# Recognition of Algoriphagus ParE by a nanobody

The target was the plasmid stabilization system protein ParE from Algoriphagus.

Target sequence: MRIHFTEEAWNSLDKTTDFYLFELDIPAFIVDKIIRELLKKVQLLVENPYLGQKEPFLSHLGKNHRRIFYMNIKIIYRIEEDELYITDFFDSRQNPSKMKS

Starting nanobody, numbered sequentially along its chain: QVQLVETGGGLVQAGGSLRLSCAASGNISSIFLMGWFRQAPGKQRELVAAIFISGRPAYADSVKGRFTISRDNTKGSVYLQMNSLKPEDTAVYYCAAYSISSSVELTTYWGRGTQVTVSS

Backbone model:
Amino acid sequence: MRIHFTEEAWNSLDKTTDFYLFELDIPAFIVDKIIRELLKKVQLLVENPYLGQKEPFLSHLGKNHRRIFYMNIKIIYRIEEDELYITDFFDSRQNPSKMKS
Amino acid sequence: QVQLVETGGGLVQAGGSLRLSCAASGNISSIFLMGWFRQAPGKQRELVAAIFISGRPAYADSVKGRFTISRDNTKGSVYLQMNSLKPEDTAVYYCAAYSISSSVELTTYWGRGTQVTVSS
């Protein structure tokens, strides 16, 4: 199964990385490790695409969005035509209404 | 693979300016984040500035308003304009690039570093 990152997913990763590095002052080598572990969680979805549960906050979109977690980060994804789309790396400390498809 | 080469370091008086350049070569299409780190003698390497594939910059508090990071979208080059330099900015400055492969693996590439010395 092929994995795709949406533009929204990249933007949300940018915001989360910036928040960790410069708002929380997390050392860069720790943030690097967080990103590496986050990407390992994304890799698990190739082998287990239904591992995440349905995301009720996005159910109104009708696209069967699912979620898994790493630390305070919700990884939002959907499966479409046997391909996996990562749509958000939502930090749980943000307002849930800002999640994107 | 990616290779990174820094240029533009040197000796400058406090209050002066320098512009660092980082040239990336190789498989640069996989790079999503580039940045500048610095390491002063006896200290840990710290992040100075980063620029994302989107073009969005981010800065450490100690350099905000004095340093500007930019990139050339066509060349894979990243620049750090350093103004109002202080003796505490003295360090070896390293260019870094973060690459995500199609198999979702992160690889970090480092330059060899360029010395910046700010005299009081």

All structures and outcomes described here were computed from models of the interface, not measured.

## CDR3 and its neighbours at the interface

The first variant, I100T/S103G in CDR3, scored below the starting design. I100 had rested against target W10 and L39, and the backbone of S103 had hydrogen-bonded to target Q43. Threonine offers less nonpolar surface and glycine loosens a loop, but the variant could not be placed reliably, and neither substitution could be singled out. The start remained the working design.

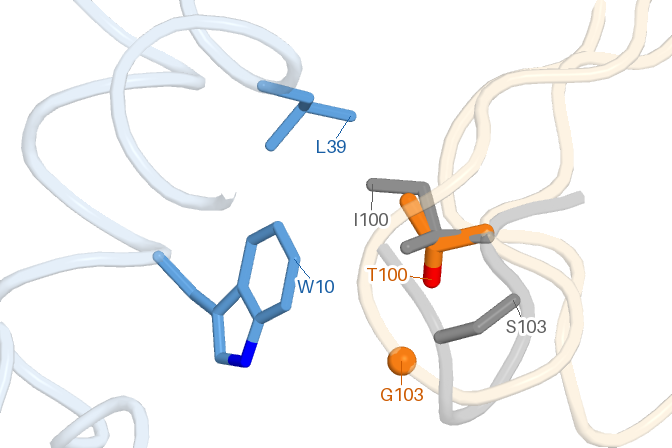
I100T/S103G near target W10 and L39, with old side chains in gray, new ones in orange and target residues in blue. In every panel, a dashed line is a polar contact in that particular model; some don't hold up in repeat predictions, and the text doesn't count them.

T108R was predicted to be damaging. The threonine had formed hydrogen bonds with target D32 and R36. An arginine might have paired with the aspartate, but it could also have crowded or repelled the target's arginine. With no dependable model of the complex, this remained conjecture.

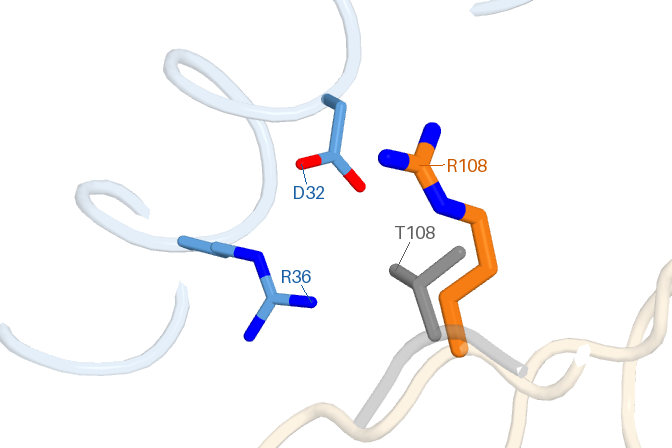
T108R beside target D32 and R36.

With L106Q, computed binding went down. The leucine had lain against target I35 and R36, with a backbone hydrogen bond to the latter. The variant's binding mode was uncertain, although a polar amide was plausibly a poor replacement for a hydrocarbon side chain next to isoleucine.

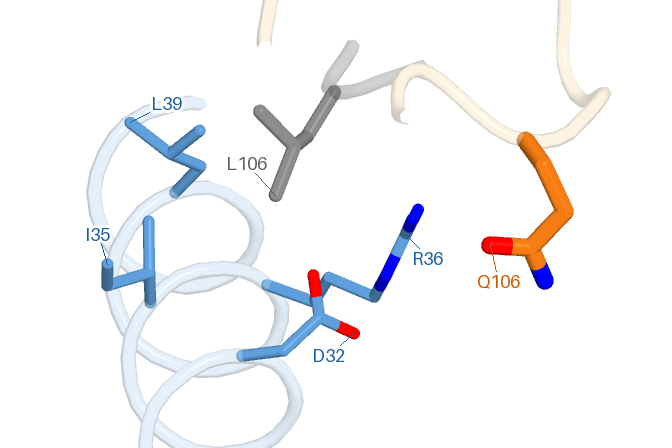
L106Q laid onto the earlier design's pose, with target D32, I35, R36 and L39.

I100Y/T107D came out behind the working design in the prediction. It put a bulky ring where isoleucine had met target W10 and L39, and a negative charge where threonine had only grazed target R36. A salt bridge was chemically conceivable, but no trustworthy structure emerged to show one or to apportion the loss.

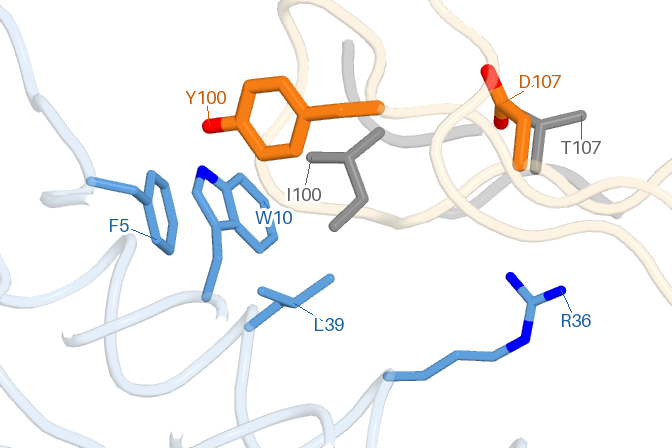
I100Y/T107D superimposed on the earlier design's pose, with target F5, W10, R36 and L39.

A58M/V104I enlarged one residue each in CDR2 and CDR3, and scored below the working design. A58 had touched target F22, while V104 had nestled among target F5, L39, V42 and Q43. Either site may have lacked room for a larger group, though the modelled complex was too uncertain to tell.

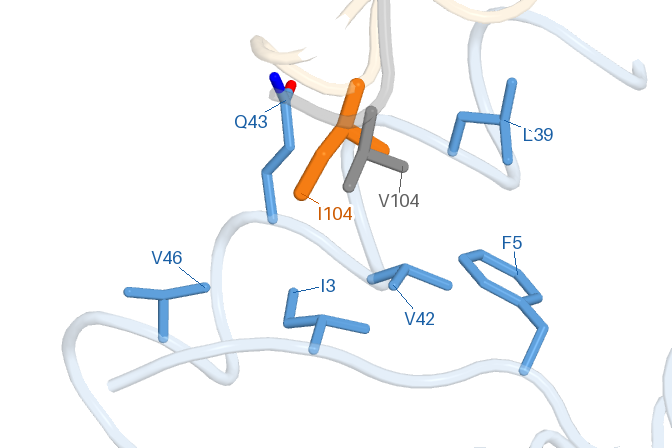
V104I laid onto the earlier design's pose, among target I3, F5, L39, V42, Q43 and V46.

I100L, on its own, was predicted to be damaging. Leucine matches isoleucine in size and hydrophobicity, yet the nanobody no longer had a well-defined placement. This suggested that the fit against target W10 and L39, or the shape of the loop, depended on where the side chain branched.

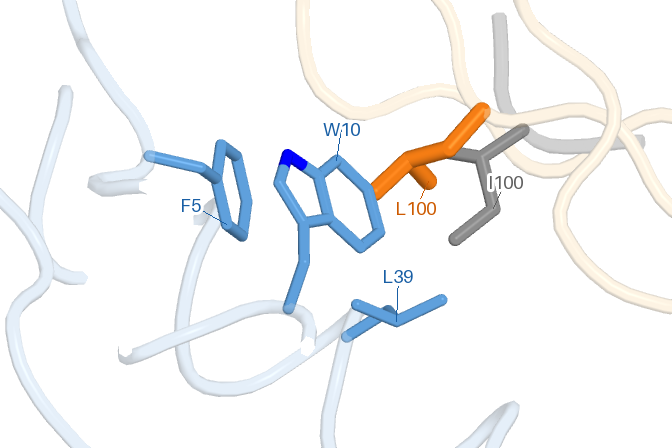
I100L next to target F5, W10 and L39.

Y98W scored far above the starting design and became the working design. The tyrosine had packed against target D32, whereas the tryptophan only brushed it. Binder L106 gained contact with target D32, but binder V104 lost its packing on target Q43, and binder T108 its hydrogen bond to target R36. These changes did not explain so large a gain. The indole may have helped to organize CDR3.

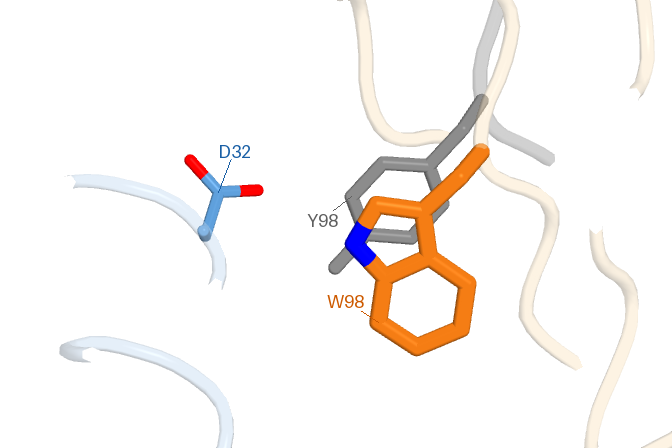
Y98W beside target D32.

## The helical face around target D14, T17 and D18

F52T, in CDR2, sent computed binding sharply down. The phenyl ring had spanned target D14, T17 and D18, while threonine reached only D14. Even polar residues present carbon surfaces on which a flat ring can lie, and the loss of that coverage probably accounted for the decline.

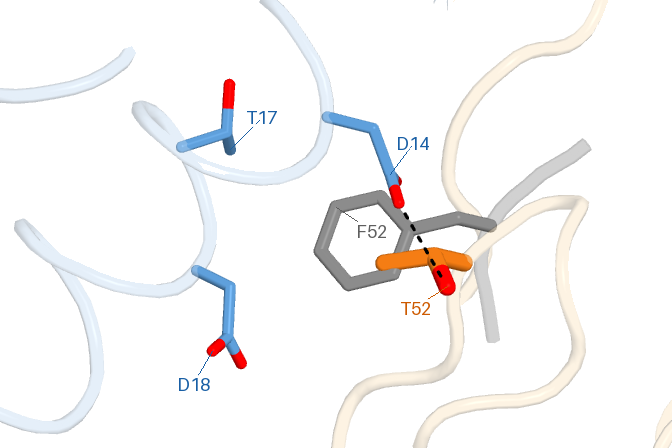
F52T facing target D14, T17 and D18.

F32W, in CDR1, was predicted to be advantageous and was carried forward. Tryptophan kept the phenylalanine's contacts with target W10 and L13, extended to T17 and I35, and hydrogen-bonded to D14. Its larger ring and NH donor appeared to suit a hydrophobic patch with an acidic edge. The gain came despite the loss of binder S103's bond to target Q43 and binder L106's contact with target D32.

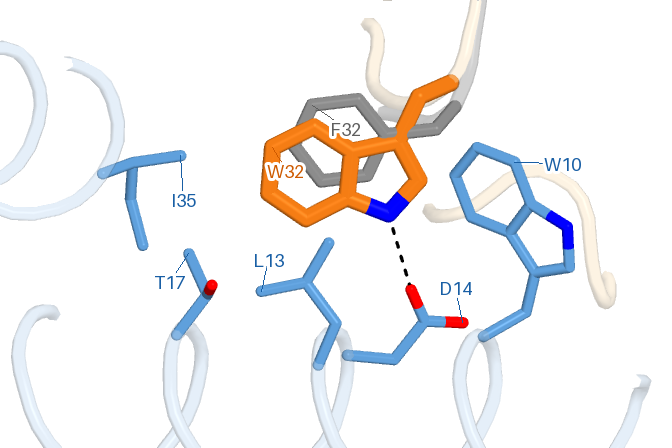
F32W among target W10, L13, D14, T17 and I35.

F52T was then tried in the working design containing W32, and came out far behind in the prediction. This time threonine hydrogen-bonded to target D14, but it again gave up T17 and D18. Elsewhere, binder A50 and W98 lost packing while W98 and S103 gained hydrogen bonds. The added polar bonds apparently could not replace the broad contact of the ring.

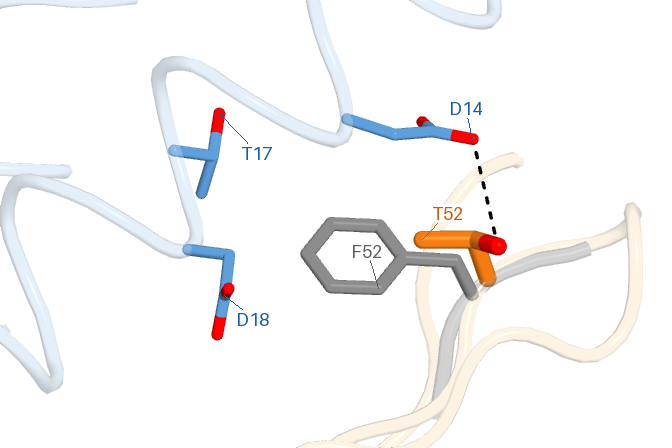
F52T in the W32 background, with target D14, T17 and D18.

L33R/F52T scored below the working design. L33 had scarcely reached target T17, whereas arginine packed against it and formed salt bridges with target D14 and D18. Binder T52 again touched only D14. The drop was milder than with F52T alone, suggesting that arginine partly compensated for the missing ring.

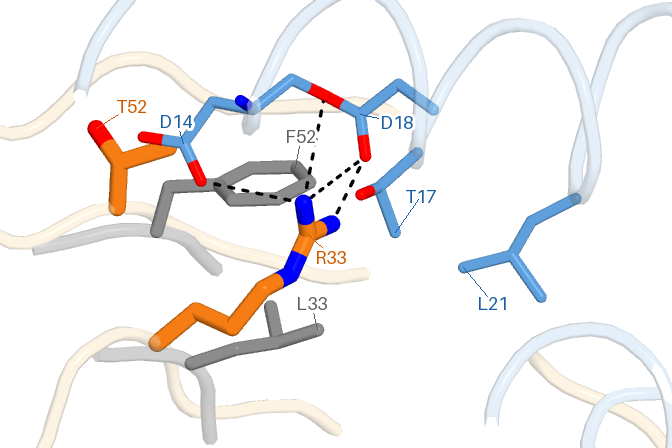
L33R/F52T with target D14, T17, D18 and L21.

L33R by itself also lowered computed binding. Both salt bridges formed, and binder W98 and S103 gained hydrogen bonds. However, binder F52 lost contact with target T17, as did binder A50 with target F22 and binder W98 with target V31. Arginine may have competed with the ring for the same surface. Charged groups also pay a price for shedding water, so a salt bridge need not yield a net gain.

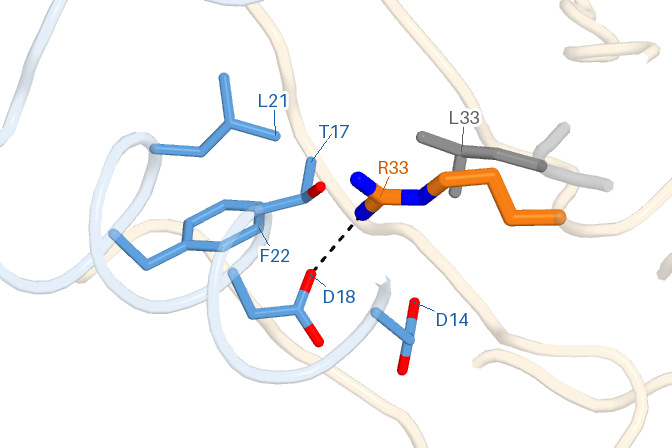
L33R near target D14, T17, D18, L21 and F22.

## The CDR3 loop and the region around target F22

S102P was predicted to be tolerated, scoring about level with the working design, and was not retained. Neither serine nor proline made a persistent contact with the target. A hydrogen bond appeared between binder S54 and target D14, without evident benefit.

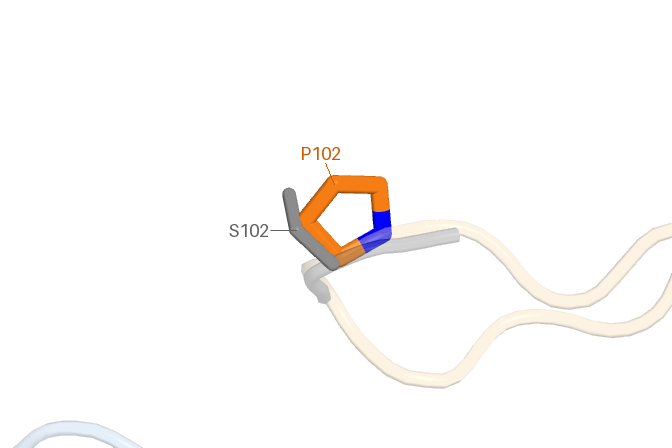
S102P, with no target residue close enough to be drawn.

The combination L33R/S102P came out behind in the prediction. Here arginine merely skimmed target T17 and L21, forming no salt bridges, and proline still had no lasting contact. Binder A50 and W98 again lost packing, although W98 and S103 gained hydrogen bonds. Given the two single substitutions, arginine was the likelier cause of the decline.

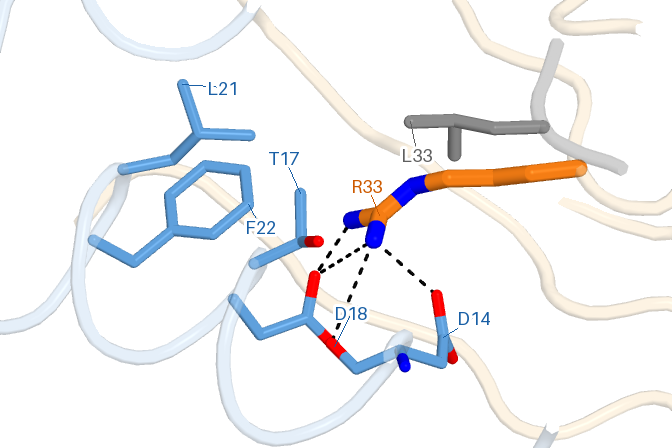
L33R in the double variant, with target D14, T17, D18, L21 and F22.

Y59F left computed binding essentially unchanged, and the working design kept its tyrosine. Both rings made only glancing contact with target F22, so the hydroxyl group seemed to contribute little to recognition.

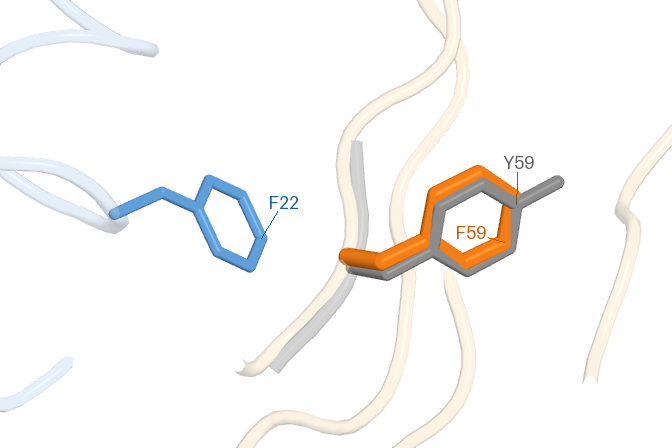
Y59F beside target F22.

A58G/V104A scored above the working design, and both substitutions were adopted. G58 only brushed target D18 and F22, where alanine had packed on F22. A104 gave up valine's contacts with target I3 and L39 but kept F5, V42 and the backbone bond to Q43. Binder L106 now reached target L39, and binder W98 exchanged its packing on target V31 and D32 for a hydrogen bond to D32.

There were apparent costs, as binder R56 lost its salt bridge with target D18 and binder D61 approached the like-charged target D25. Smaller side chains may have let the surfaces settle together, which would agree with the earlier decline when both were enlarged. Neither substitution was tested alone, so neither could be credited separately.

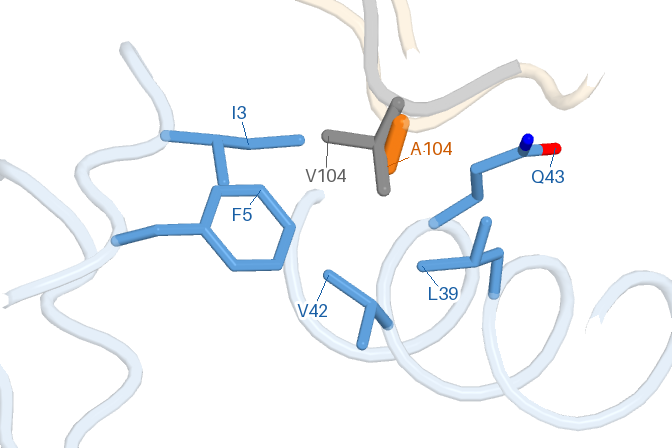
V104A among target I3, F5, L39, V42 and Q43.

## The interface as a whole

The best design overall carried F32W/A58G/Y98W/V104A, and its predicted binding was far above that of the start.

Final sequence: QVQLVETGGGLVQAGGSLRLSCAASGNISSIWLMGWFRQAPGKQRELVAAIFISGRPGYADSVKGRFTISRDNTKGSVYLQMNSLKPEDTAVYYCAAWSISSSAELTTYWGRGTQVTVSS

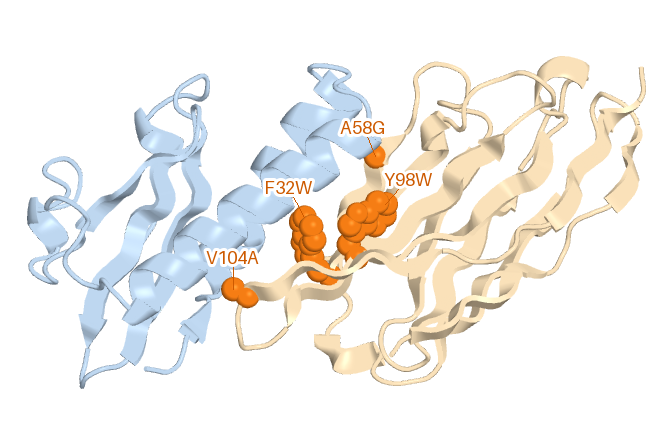
The whole final complex, with the target in pale blue, the binder in pale orange and side chains that differ from the start as orange spheres.

The predictions favored a binder that covered ParE's helices with well-fitted aromatic and aliphatic groups. Tryptophan at binder position 32 joined hydrophobic packing to a hydrogen bond with target D14, and phenylalanine at 52 lay across target D14, T17 and D18. Tryptophan at 98, near target D32, was strongly preferred to tyrosine, for reasons the contacts left unclear.

In CDR3, the models favored isoleucine at 100 against target W10 and L39, leucine at 106 against target I35, R36 and L39, and threonine at 108 bonding to target D32 and R36. Small residues at 58 and 104 were preferred as a pair. Binder F37, L47 and A50 added packing around target A28, L21 and F22 but were never varied, while binder positions 59 and 102 tolerated the substitutions tried.

The predictions argued against replacing the ring at 52 with threonine, altering the branching at 100, putting a polar amide at 106, or enlarging 58 and 104 together. They also disfavored arginine at 33 or 108, even with acidic target residues nearby.